# Shaping a minibinder for a hydrogenase maturation endopeptidase

How does a small protein settle against a surface where nonpolar side chains lie among charged ones? Covering leucine and alanine is usually favorable, but covering the aspartates and arginines beside them strips away water that those charges need. This is the problem posed by a mostly helical site on the target, a bacterial HyaD/HybD family hydrogenase maturation endopeptidase.

Target sequence: MGNVLVLGLGNILLRDEGVGVRAVERLQERFDFPAEVQVLDGGTLGLDLLPYVETADRLLILDAVETDHTPGTLVRLYGDEVPAFLSIKVSPHQMGLADLLAASRLRGQFPRELVLWGVKPEIVDAGLELSPPIAAQLDALVDRAIAELARWGIHPTERPSDHPTENCPDTLGHEEGR

Starting minibinder, 70 residues: SPSEEMWKVYQRNFLKRLKVYLLNELKKAGIIPEDQEDLSDADAKAVILALLKSDNGDIDEKYVLDMIDQ

Every structure here, and every gain, loss or lack of effect, is computed rather than measured. Each trial alters the working design, meaning the best design so far, and is compared with it.

## Helix 2 and the adjoining loop

Trial 1. Is binding gained or reduced with L52Y + I59Y?

Result: Predicted binding is greatly reduced. In the starting design, L52 on helix 2 rests against target R107 and makes a backbone hydrogen bond to it, while loop residue I59 grazes target L106 and R107. The variant cannot be placed reliably on the target. The tyrosines may be too bulky, but neither is tested alone.

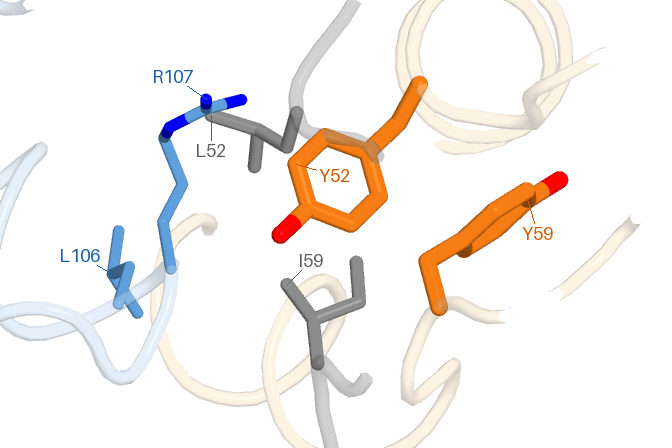
L52Y + I59Y beside target L106 and R107, with old side chains in gray, new ones in orange and target residues in blue. Dashes in these pictures mark polar contacts in a single prediction; the text follows the consensus of the predictions, so the two can differ.

Trial 2. Should S54N be avoided?

Result: Not necessarily; it is predicted to be neutral. Serine and asparagine both just brush target R107 from the binder's loop, which may be why exchanging these polar residues matters little. The working design keeps S54.

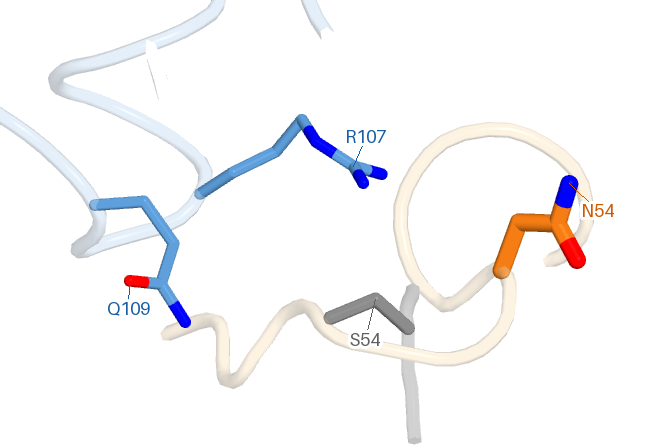
S54N with target R107 and Q109.

## Helix 1 and the contacts around target R107

Trial 3. What would you expect if W7D were applied to the binder?

Result: Expect weaker binding. W7 on helix 1 lies against target P83, L101, R105 and F110 and hydrogen-bonds to target D80. No dependable pose emerges with aspartate, which probably covers too little of this patch and brings a like charge toward D80.

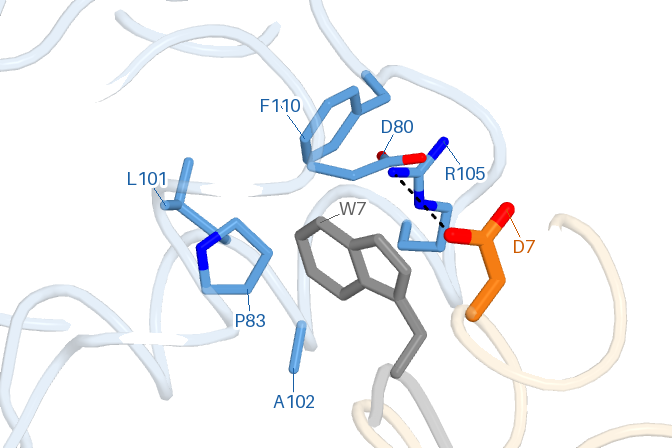
W7D among target D80, P83, L101, A102, R105 and F110.

Trial 4. Is the interaction likely to be reinforced by M6Y + L52E?

Result: No, it is predicted to be severely undermined. Binder M6 on helix 1 meets target A84, and binder L52 leans on target R107. The variant's placement is uncertain. Glutamate might seem a natural partner for arginine, but any such attraction appears insufficient to offset the cost of the paired changes.

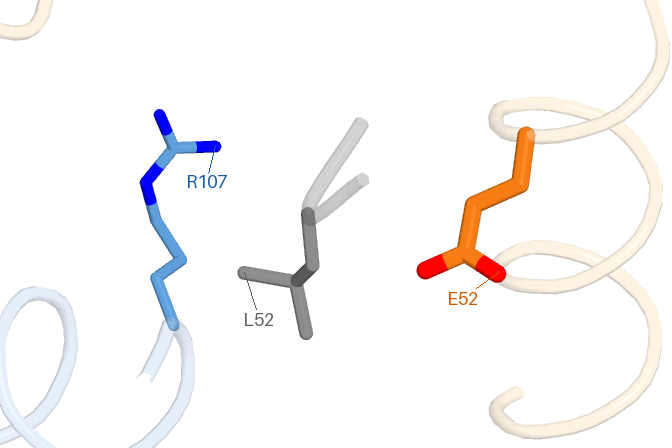
The L52E change beside target R107.

Trial 5. Is binding gained or reduced with F14R?

Result: It is sharply reduced in the prediction. From helix 1, F14 covers target L47, A102, A103 and L106 and also touches target D99. Arginine gives no convincing bound arrangement. Although it could in principle pair with D99, its charge probably suits the otherwise nonpolar surroundings poorly.

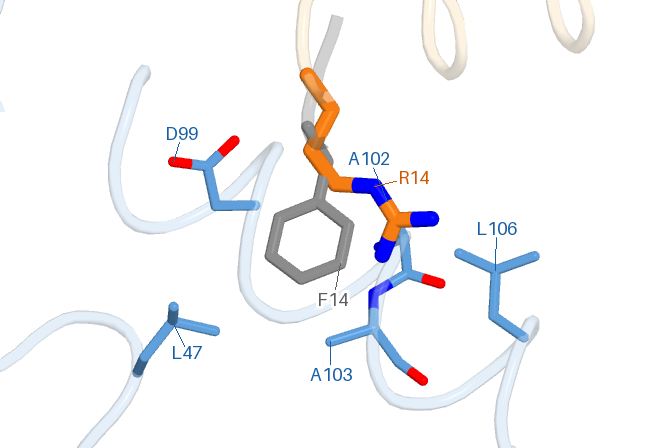
F14R facing target L47, D99, A102, A103 and L106.

Trial 6. Should I59V be avoided?

Result: No, it boosts predicted binding. Valine, like isoleucine, only skims target L106 and R107. Nearby, binder S54 gains a backbone hydrogen bond to target R107, while binder L52 stops packing against that residue. The smaller side chain may let the loop settle differently, since its own contacts do not explain the gain. I59V enters the working design.

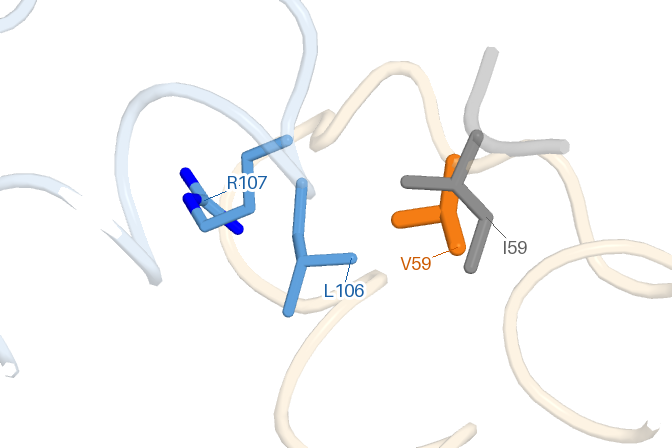
I59V near target L106 and R107.

## Helix 3 and its neighbors at target L106

Trial 7. What would you expect from L15R + V64Y?

Result: Expect much weaker binding. L15 on helix 1 presses against target L106, which V64 on helix 3 touches only lightly. No trustworthy complex is obtained for the variant. A new charge beside that leucine, crowding by tyrosine, or both could be responsible.

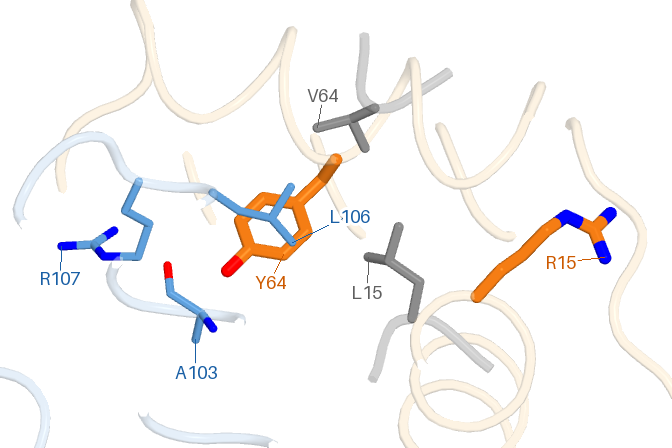
L15R + V64Y around target A103, L106 and R107.

Trial 8. Is the interaction likely to be reinforced by D58S + Y63R?

Result: No, the modelled interaction is badly undermined. Loop residue D58 shares a backbone-to-backbone hydrogen bond with target R107, and Y63 on helix 3 covers target L106. The variant has no well-defined pose. Serine could make the same backbone bond, so suspicion falls on losing the aromatic ring, though this pair cannot establish that.

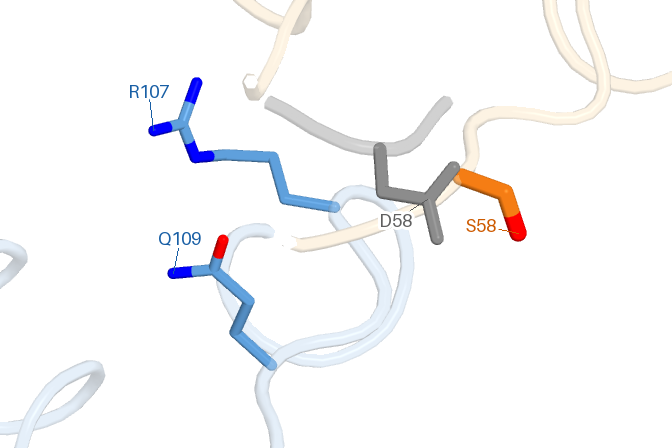
The D58S change with target R107 and Q109.

## The nonpolar face of helix 1

Trial 9. Is binding gained or reduced with W7D, now that the working design carries V59?

Result: Computed binding is reduced, this time by a wide margin. W7 still spans target P83, L101, R105 and F110 and hydrogen-bonds to target D80, and the aspartate variant again cannot be positioned with confidence. Failure in both backgrounds suggests that this patch needs more than a short acidic side chain can offer.

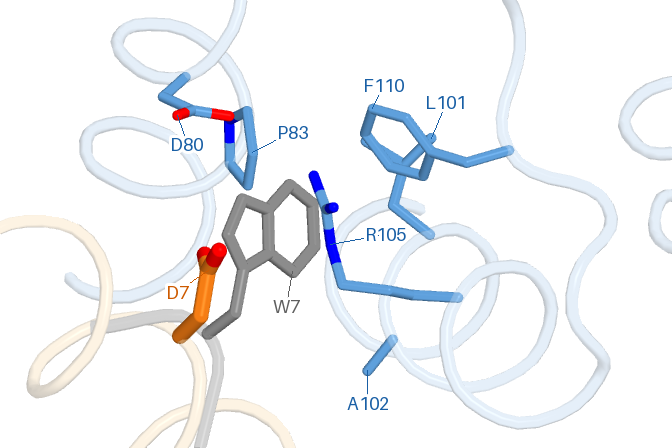
W7D with target D80, P83, L101, A102, R105 and F110.

Trial 10. Should F14K + K53E be avoided?

Result: Yes, predicted binding drops steeply. Binder F14 sits on the patch around target L47, A103 and L106, whereas K53 on helix 2 has only marginal side-chain contact with target R107. How the variant would dock is unresolved. The loss echoes F14R and fits a poor tolerance for charge at position 14, although K53E may contribute.

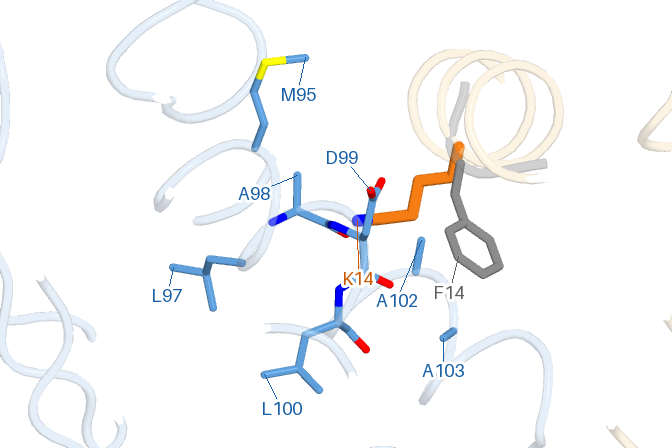
The F14K change among target M95, L97, A98, D99, L100, A102 and A103.

Trial 11. What would you expect if L15F were tested against the target?

Result: Expect weaker binding. Phenylalanine meets target L106 as leucine does, but other contacts along helix 1 shift. Binder W7 loses target L101, and binder Y10 trades hydrogen bonds to the backbone of target P83 and S87 for one to the backbone of A98. Y10 also gains contact with target A102, and binder F14 with target M95. The larger ring may nudge the helix into a less favorable position.

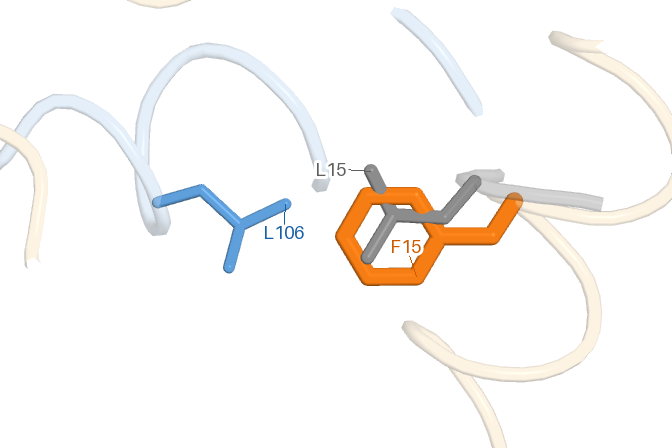
L15F against target L106.

## The loop between helices 2 and 3

Trial 12. Is the interaction likely to be reinforced by N56G?

Result: No, it is predicted to stay about as it is. Binder N56 hardly reaches target Q109, while glycine makes a backbone hydrogen bond to it. Glycine's added flexibility may offset that bond. The working design keeps N56.

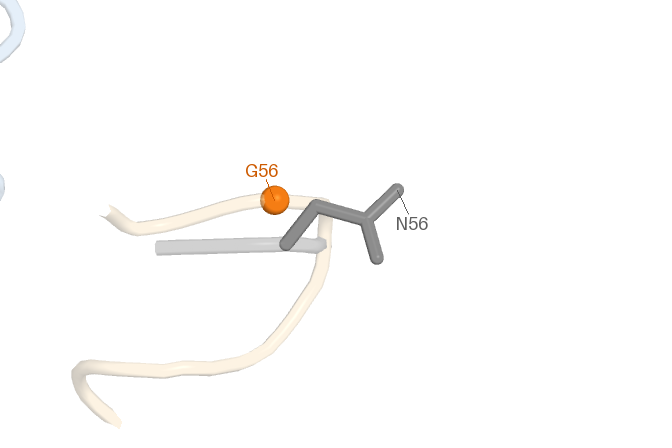
N56G, with no target residue close enough to be drawn.

Trial 13. Is binding gained or reduced with D60E?

Result: Predicted binding is heavily reduced. Binder D60 makes only glancing contact with target L106, yet lengthening it by one methylene group, with no change of charge, leaves no reliable pose. The contacts do not explain this loss. Aspartate may help to shape the binder's own loop.

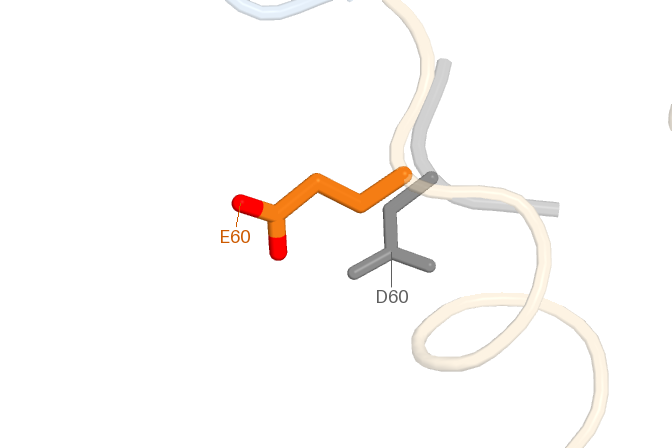
D60E, with no target residue within drawing range.

## Helix 1 opposite target M95 and D99

Trial 14. Should F14D + R17W be avoided?

Result: Yes, computed binding falls a long way. R17 on helix 1 lies along target M95 and forms a salt bridge with target D99, next to the patch under binder F14. The variant finds no clear seat. Together the changes remove D99's positive partner and put a negative charge near it in place of a nonpolar ring, and either could be costly.

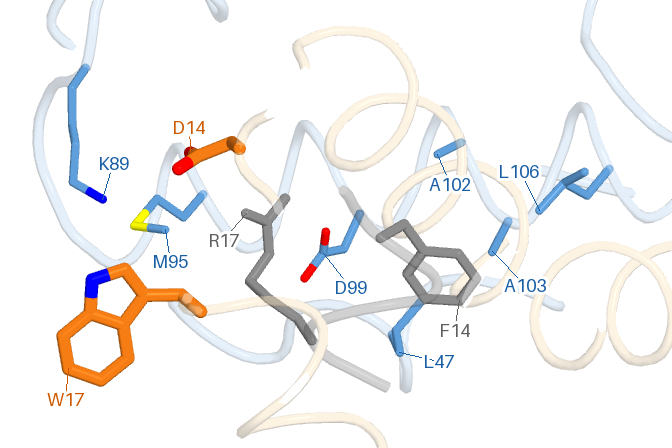
F14D + R17W with target L47, K89, M95, D99, A102, A103 and L106.

Trial 15. What would you expect from F14R + R17N?

Result: Expect far weaker binding. The binder gives up both the F14 ring over target L47 and A103 and the R17 salt bridge to target D99, and no credible pose shows the new arginine taking over. F14R is already very damaging alone in trial 5, so this pair reveals little about R17N.

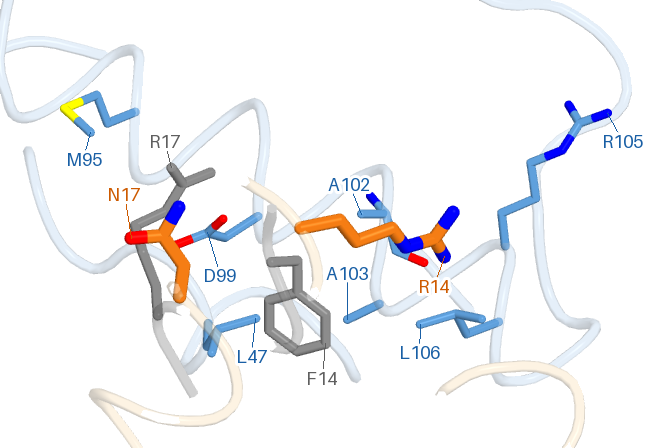
F14R + R17N with target L47, M95, D99, A102, A103, R105 and L106.

## Helices 1 and 2 along the target's helical face

Trial 16. Is the interaction likely to be reinforced by Y10I + Q11E?

Result: Yes, it is predicted to be reinforced. On helix 1, Y10 touches target P83 and S87 and hydrogen-bonds to their backbone. Isoleucine gives up those bonds but nestles against target P83, L86, S87 and A98. Binder E11 keeps glutamine's contacts with target A102 and L106 and adds packing and a salt bridge with target R105, which now also pairs with binder E4.

At target R107, binder L51 gains a backbone hydrogen bond and L52 packs again, while S54 and D58 lose their backbone bonds. Broader nonpolar contact and charge pairing plausibly both help, but their shares cannot be separated. Both changes join I59V in the working design.

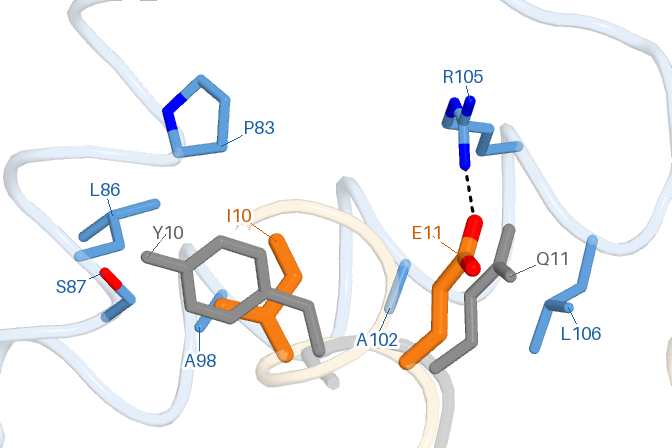
Y10I + Q11E with target P83, L86, S87, A98, A102, R105 and L106.

Trial 17. Is binding gained or reduced with L51W?

Result: It is gained, by a large predicted margin. L51 on helix 2 offers a backbone hydrogen bond to target R107, whereas tryptophan reaches target L47 and A103, which binder F14 also touches. Binder S54 and D58 recover their backbone bonds to R107, while K53 loses its own and V59 no longer packs there. The broad indole ring probably extends the cover over this nonpolar patch. L51W is kept.

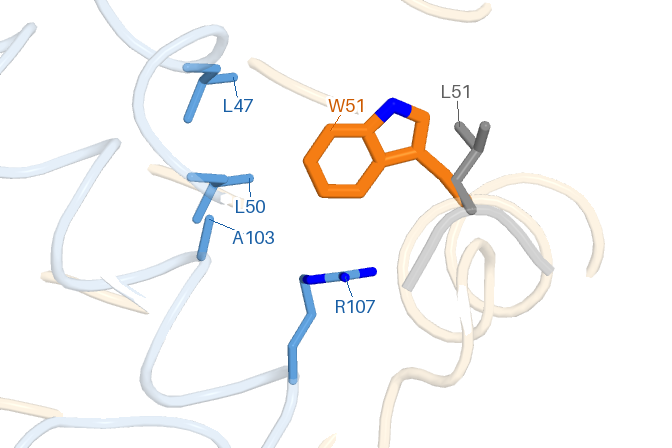
L51W with target L47, L50, A103 and R107.

## The whole interface

The best design overall carries Y10I + Q11E + L51W + I59V and is predicted to bind far better than the starting design.

Its sequence: SPSEEMWKVIERNFLKRLKVYLLNELKKAGIIPEDQEDLSDADAKAVILAWLKSDNGDVDEKYVLDMIDQ

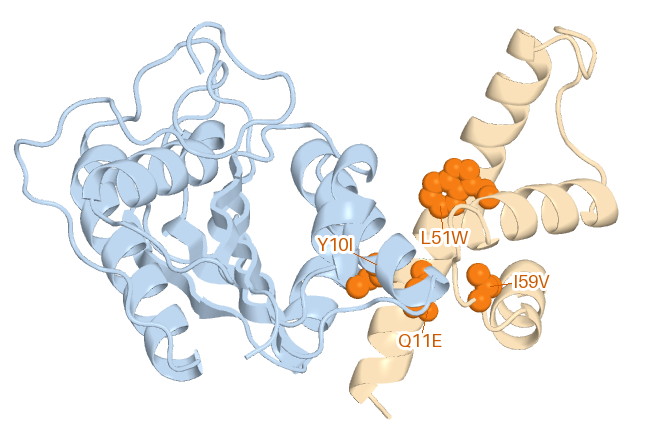
The final complex, with the target in pale blue, the binder in pale orange and side chains that differ from the start as orange spheres.

The predictions favor a binder that lays large nonpolar side chains over the target's hydrophobic patches. Binder W7 covers target P83, L101 and F110, binder F14 and W51 share target L47 and A103, and binder L15 and Y63 meet target L106. Around these, the favored design matches charges, with binder R17 at target D99 and binder E4 and E11 at target R105. A branched nonpolar residue at binder position 10 and an acid at 11 are supported only as a pair. Near target R107, the models favor backbone hydrogen bonds from binder L52, S54 and D58, with a compact valine at 59.

The predictions argue against aspartate at binder position 7, charge at 14, phenylalanine at 15 and even the conservative D60E. Replacing L52 or Y63 also looks risky, though that evidence comes only from combined changes. Loop positions 54 and 56 tolerate the substitutions tried, with no predicted benefit.